The target is glyceraldehyde-3-phosphate dehydrogenase from Euryarchaeota.

Target sequence: MLSVGVNGYGTIGKRVADAVVAQPDMELVGVAKTRPNYEAERAVKNGYPLYAAIEERAEKFDAAGIELAGLVEELVDEADVMVDATPSGIGAENKSLYDEYDTPALYQGGEDADLVDTSFNAVSYTHL

Starting nanobody, numbered sequentially: EVQLVESGGGLVQAGGSLRLSCVASGITIDHHLLAWYRQPPGNERDWVATIFQDHTTYADSVKGRFTVSRDNAKNTLYLQMNSLEPEDTATYYCWDLMTEIWGQGTLVTVSS

A model of the two together, with the target as the first chain:
Amino acid sequence: MLSVGVNGYGTIGKRVADAVVAQPDMELVGVAKTRPNYEAERAVKNGYPLYAAIEERAEKFDAAGIELAGLVEELVDEADVMVDATPSGIGAENKSLYDEYDTPALYQGGEDADLVDTSFNAVSYTHL
Amino acid sequence: EVQLVESGGGLVQAGGSLRLSCVASGITIDHHLLAWYRQPPGNERDWVATIFQDHTTYADSVKGRFTVSRDNAKNTLYLQMNSLEPEDTATYYCWDLMTEIWGQGTLVTVSS
């Protein structure tokens, strides 16, 4: 049984979370959001455990009446694999988080993880 | 554009073996979670096996007979099928979790 966490719950995050729940060899640990918005409410209404991606914003979820299961670090620590469905730029910061817990991750496009590594080499780069 | 292309299907006698291939483009399979599914004639698509990094899992019906593996240099996923039974007759598909893309499938027919 492979436990999966999903960071981000927009269009892609929702589809991947639903696909994980449909897999007989996987279980969804939960999903993470930075803000207590409509997407966060939809995750809870779908029965998915919700984690706050930014600790300083956890109180805002309570103020909005949105139940949290914890902080994103707890999600990453519990999951066997993370799916990063966050917008570009944020995903790069999230890589550092996943690496801290030695939790492997899938990224939107797949090539973004390779491209980030290649971009370090290629961007070193940058016509300087 | 992401594409998955299965091959290696065919007609085989019960007890025989086949190796299926799934060639990927637009993704690097080493960084993805991939699965094999099969759809028996007139039936639903059933999960067969999953691979992610060194982690592999198998449906109970194929454990000990099927092995999923990959060749990162060829960007190719394999399904080695041994001790085939007539009940293994199906169209076999590969699938990628992150993109939710399916291949077009390859037909395996196991005769008695």

All structures and effects on binding here are computed, and none has been measured.

## Trial 1

Problem: The binder's Leu33 packs against target Met26, Leu97 against target Val16 and Val20, and Glu100 against target Arg15 and Ala19, while Ile27 has no steady contact. What do I27L, L33D, L97I and E100F do together?

Solution: Predicted affinity falls sharply, and no reliable pose emerges. Placing a charge beside Met26 may be costly, but no mutation is isolated.

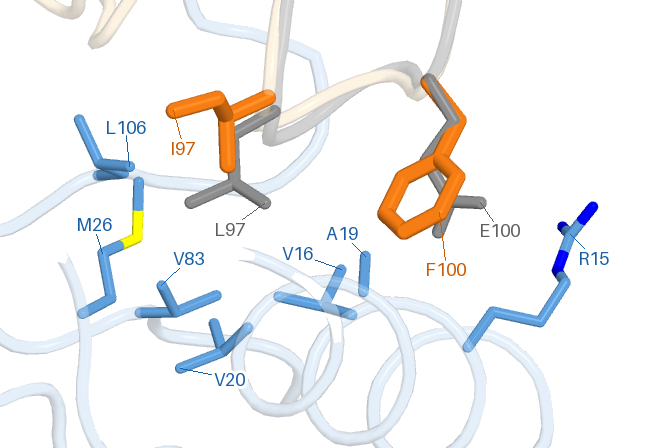
E100F and L97I overlaid on the parent's pose near Arg15, Val16 and Val20, with old side chains gray, new ones orange and target residues blue. Here and below, any dashes link polar atoms that lie close in one sampled model; the text follows the consensus of the predictions, so the two can differ.

## Trial 2

Problem: In CDR2, the binder's Phe52 rests on target Val81, Pro104 and Leu106. How does F52M fare?

Solution: It is computed to be strongly unfavorable. Methionine keeps these partners and adds target Ala105, but the pose shifts and contacts with target Val16, Tyr107 and Gly110 disappear. A rigid ring probably seats the binder better than a flexible chain.

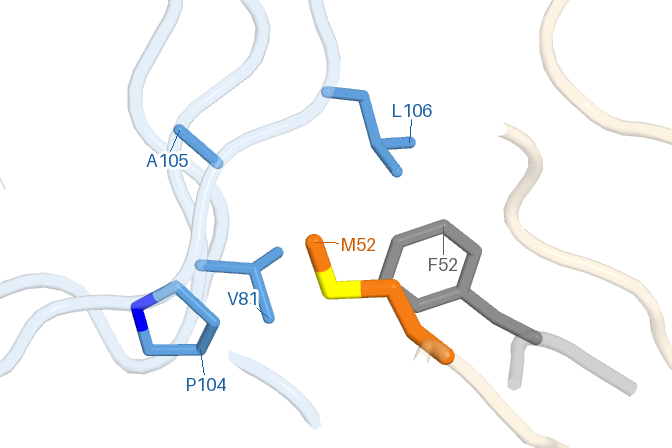
F52M with target Val81, Pro104, Ala105 and Leu106.

## Trial 3

Problem: The binder's His55, in CDR2, grazes target Leu2. What follows from H55Y?

Solution: Predicted affinity holds steady, and the mutation is not kept. Tyrosine packs on Leu2 and hydrogen-bonds to its backbone, but binder His32 leaves target Gly110. New contacts need not bring a net gain.

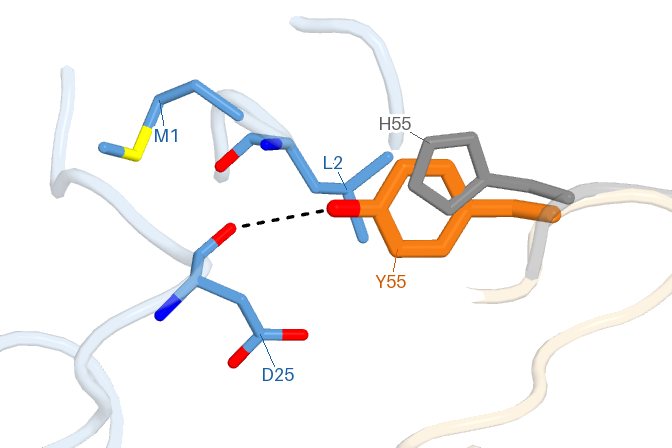
H55Y with target Met1, Leu2 and Asp25.

## Trial 4

Problem: The binder's Gly26, in CDR1, has no lasting target contact. What does G26S do?

Solution: The mutation is computed to be neutral and is dropped. Serine also makes no steady contact, which likely explains the result, although binder His32 again loses target Gly110.

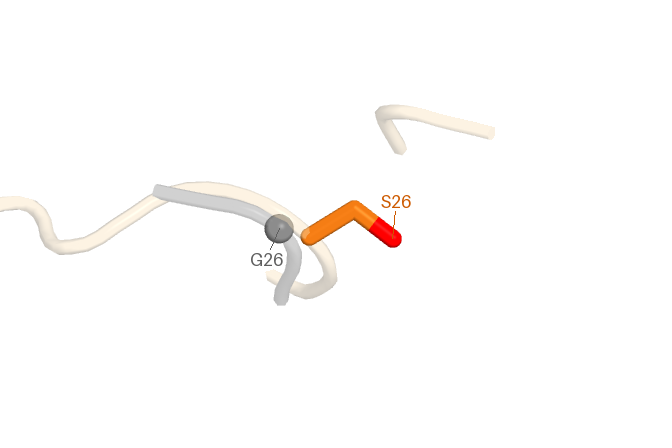
G26S, with no target residue close enough to draw.

## Trial 5

Problem: The binder's Thr50 hydrogen-bonds to target Asp25, and Leu97 meets target Val16 and Val20. What happens with T50N and L97M, plus G26L and I27L at positions without steady contacts?

Solution: Predicted affinity falls steeply, leaving no trustworthy pose. The mutations at contacting positions are plausible causes, but cannot be separated from the others.

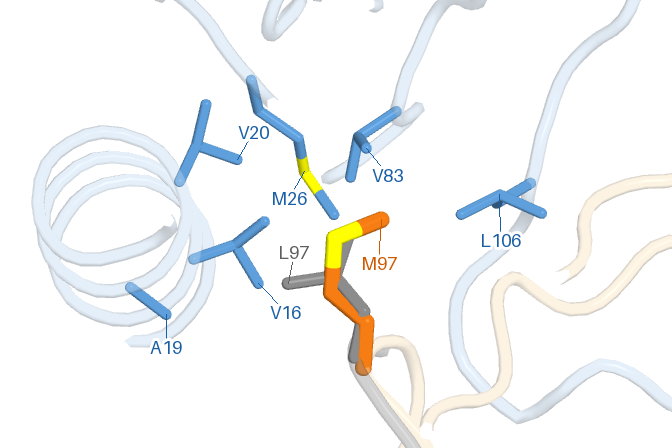
L97M overlaid on the parent's pose near target Val16, Val20 and Met26.

## Trial 6

Problem: The binder's Gln53 touches target Pro104, and His55 grazes target Leu2. In CDR3, Met98 meets target Val83, Tyr107 and Gln108, while Glu100 packs on target Arg15 and Ala19 and hydrogen-bonds to the Val16 backbone. How do Q53R, H55Y, M98L and E100L fare?

Solution: Predicted affinity rises, and this becomes the parent sequence. Arg53 keeps Pro104, Tyr55 packs on Leu2, Leu98 meets Leu106, Tyr107 and Gln108, and Leu100 lies against Arg15 and Val16. Binder Thr57 trades its hydrogen bond to target Asp25 for packing. The leucines may suit these largely nonpolar surfaces, though only H55Y has been tried alone, with no gain.

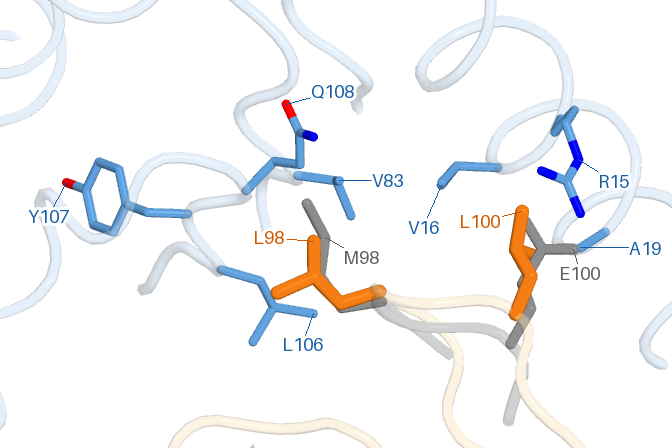
M98L and E100L with target Arg15, Val16, Leu106, Tyr107 and Gln108.

## Trial 7

Problem: The binder's Ala35 brushes target Gln23, and Thr50 hydrogen-bonds to target Gln23 and Asp25. Phe52 and Leu98 both touch target Leu106. What comes of A35V, T50I, F52R and L98A?

Solution: The set is computed to be highly unfavorable, with no dependable pose. Removing a hydroxyl, putting charge on a nonpolar patch and shrinking Leu98 could each contribute.

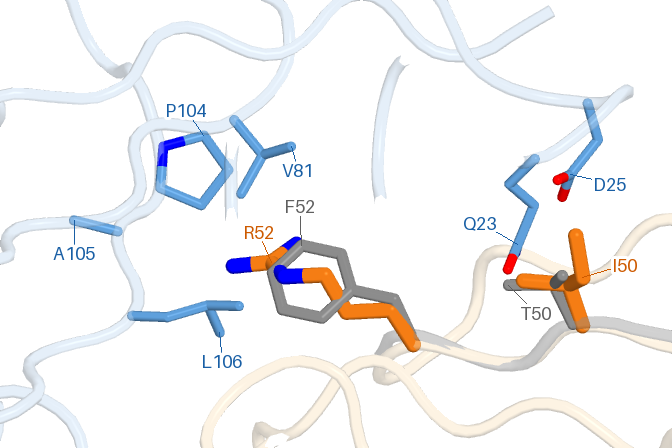
F52R and T50I overlaid on the parent's pose near target Gln23, Asp25, Val81 and Leu106.

## Trial 8

Problem: The binder's His31 skims target Leu106 and Val116, while Leu33, Phe52 and Leu97 meet target Met26, Val81 and Val20, respectively. What do H31F, L33P, F52L and L97F do?

Solution: Predicted affinity falls far, and the pose is uncertain. Every new residue is nonpolar, which suggests that shape matters as well as hydrophobicity.

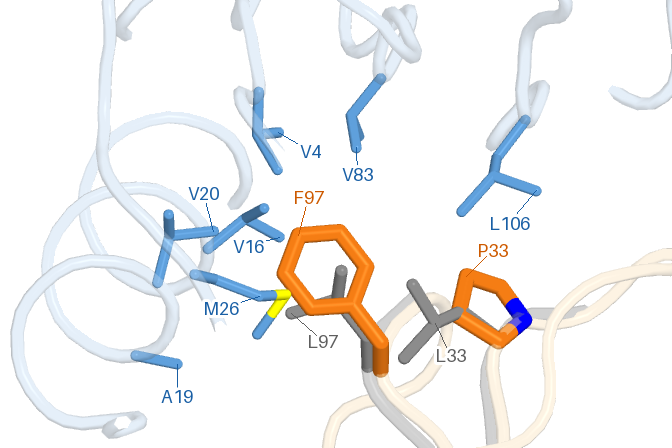
L97F and L33P overlaid on the parent's pose near target Val16, Val20 and Met26.

## Trial 9

Problem: The binder's Thr99, in CDR3, makes no steady target contact. How does T99F fare?

Solution: Predicted affinity is essentially unchanged, so threonine stays. The ring only brushes target Gln108, probably burying little surface. Small contact gains at target Leu2 and Asp25 bring no clear benefit.

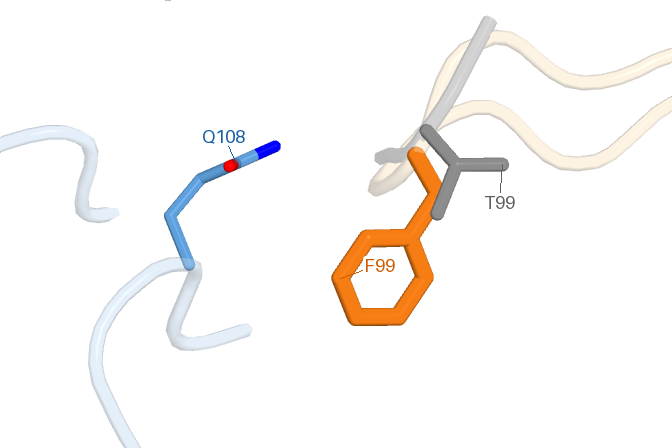
T99F with target Gln108.

## Trial 10

Problem: In CDR1, the binder's Leu33 sits against target Met26. What is the effect of L33W?

Solution: Tryptophan is computed to be very unfavorable. It keeps Met26 and reaches target Leu2, but the pose moves and binder Leu97 loses target Val16. The large ring probably pushes the binder out of place.

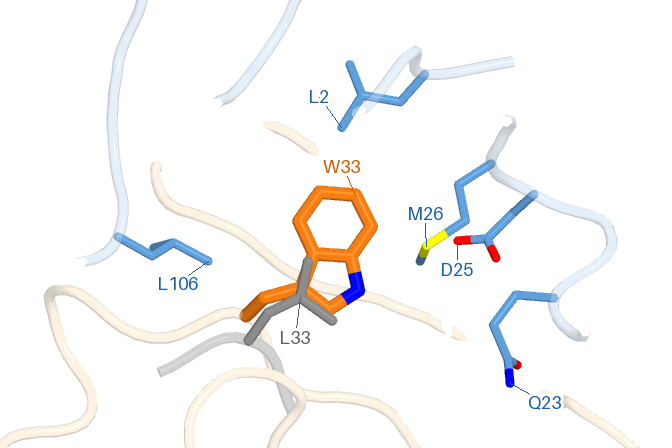
L33W with target Leu2, Met26 and Leu106.

## Trial 11

Problem: The binder's Leu33, Phe52, Thr57 and Leu100 contact target Met26, Pro104, Asp25 and Arg15, respectively. What follows from L33D, F52I, T57L and L100F?

Solution: Predicted affinity falls heavily, and no pose is secure. Asp33 and Phe100 recur from trial 1, making both suspect without isolating either.

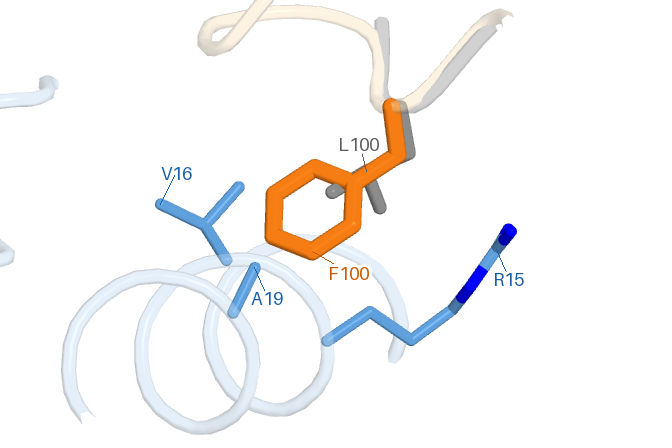
L100F overlaid on the parent's pose near target Arg15, Val16 and Ala19.

## Trial 12

Problem: The binder's His31 skims target Leu106, while Leu33, Tyr55 and Leu97 pack on target Met26, Leu2 and Val20, respectively. How do H31W, L33Y, Y55P and L97V fare?

Solution: Together they are computed to be severely unfavorable, with no convincing pose. Tyr33 may crowd the interface as tryptophan seems to, and proline may distort CDR2.

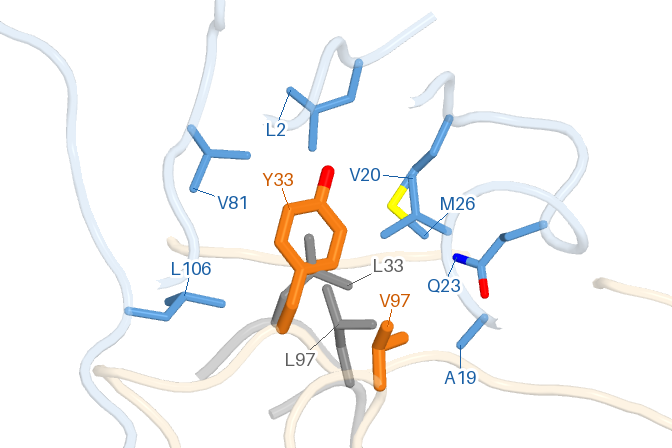
L97V and L33Y overlaid on the parent's pose near target Leu2, Val20 and Met26.

## Trial 13

Problem: The binder's Leu33 meets target Met26, Leu97 and Leu100 share target Val16, and Leu98 lies along target Leu106 to Gln108. What do L33F, L97M, L98F and L100V do?

Solution: Predicted affinity falls a long way. Phe33 adds target Val81 and Leu106, Met97 reaches target Met26 and Val83, Phe98 reaches target Ile12, and Val100 moves to target Ala19. The pose shifts, breaking the hydrogen bond from binder Thr50 to target Asp25 and the packing on target Pro24. The added bulk seems to displace the binder.

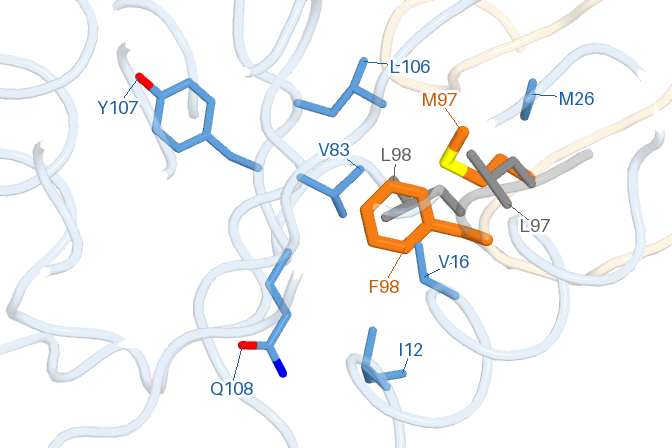
L98F and L97M with target Ile12, Val16, Met26 and Val83.

## Trial 14

Problem: The binder's Phe52, Tyr55, Leu97 and Leu100 rest on target Val81, Leu2, Val20 and Arg15, respectively. What happens with F52L, Y55N, L97Y and L100P?

Solution: The combination is computed to be deeply unfavorable, and its pose is unresolved. Packing in both CDR2 and CDR3 may suffer, so no single cause can be named.

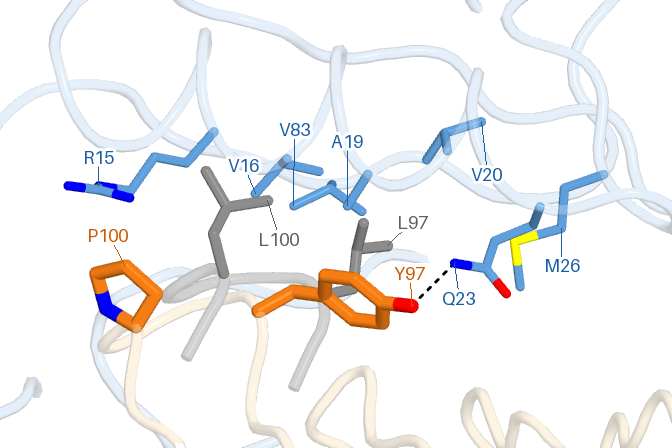
L97Y and L100P with target Arg15, Val16 and Val20.

## Trial 15

Problem: The binder's Tyr55 packs on target Leu2. What does Y55V do?

Solution: Predicted affinity falls. Valine hardly reaches Leu2, though binder Thr57 regains its hydrogen bond to target Asp25. A ring may suit this position, but histidine also only grazed Leu2 and matched tyrosine, so contacts do not fully explain the loss.

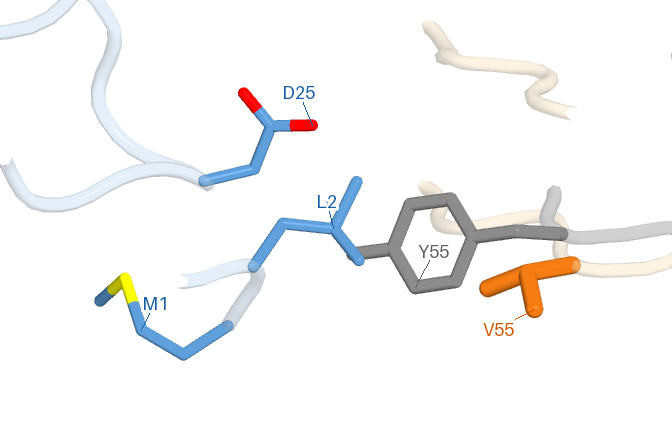
Y55V with target Met1, Leu2 and Asp25.

## Trial 16

Problem: The binder's Leu97 lies against Val16 and Val20 of a target helix. How does L97R fare?

Solution: Predicted affinity falls drastically, with no credible pose. Arginine probably forces a long, charged side chain into a nonpolar site.

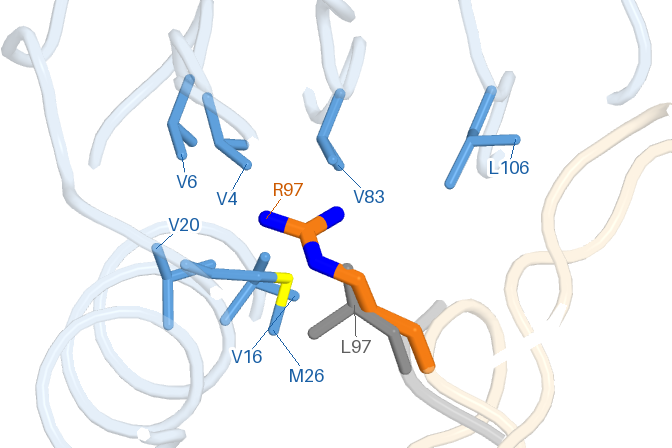
L97R overlaid on the parent's pose near target Val16, Val20, Met26 and Val83.

## Trial 17

Problem: In CDR2, the binder's Thr57 packs on target Asp25. What is the effect of T57S?

Solution: It is computed to be favorable and is kept. Serine both packs on Asp25 and hydrogen-bonds to it, and binder Tyr55 gains a hydrogen bond there too. Removing a methyl group may let both hydroxyls approach this residue.

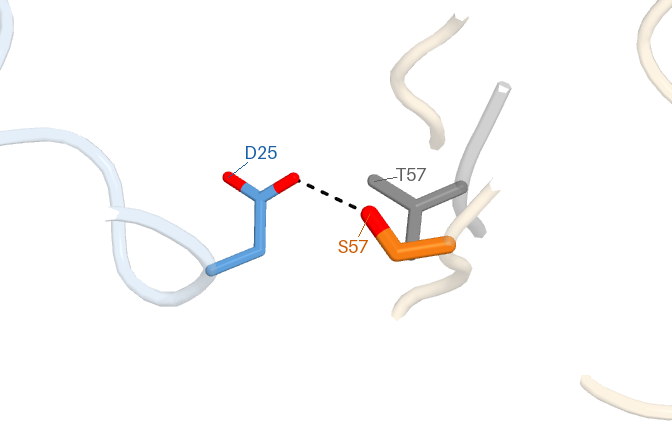
T57S with target Asp25.

## What the predictions favor

The best design carries Q53R, H55Y, T57S, M98L and E100L: EVQLVESGGGLVQAGGSLRLSCVASGITIDHHLLAWYRQPPGNERDWVATIFRDYTSYADSVKGRFTVSRDNAKNTLYLQMNSLEPEDTATYYCWDLLTLIWGQGTLVTVSS

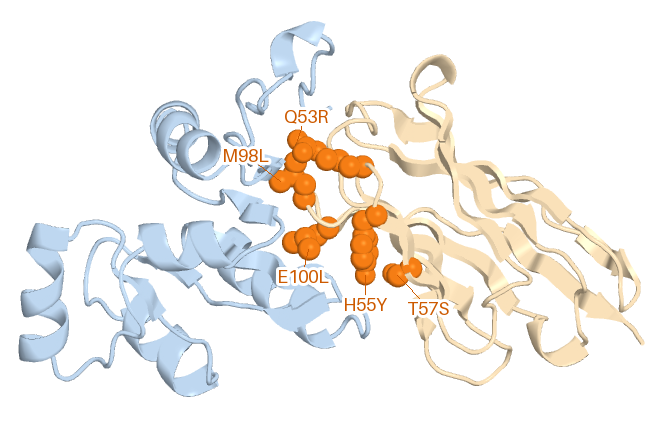
The final complex, with the target pale blue, the binder pale orange and mutated side chains as orange spheres.

The predictions favor closely fitted nonpolar side chains on the binder: Leu33 on target Met26, Phe52 on target Val81, Pro104 and Leu106, and Leu97 on target Val16 and Val20. Leu98, Leu100 and Arg53 belong to a favorable combination, with their individual shares unknown.

Target Gln23 and Asp25 call for hydrogen-bonding partners, supplied by binder Tyr37, Thr50, Tyr55 and Ser57. Position 55 does better with a ring than with valine, and position 57 with serine than with threonine. The substitutions tried alone at binder positions 26 and 99 matter little.

The predictions argue against extra bulk at binder position 33, loss of the ring at 52, charge at 97, and new contacts gained at the cost of the pose.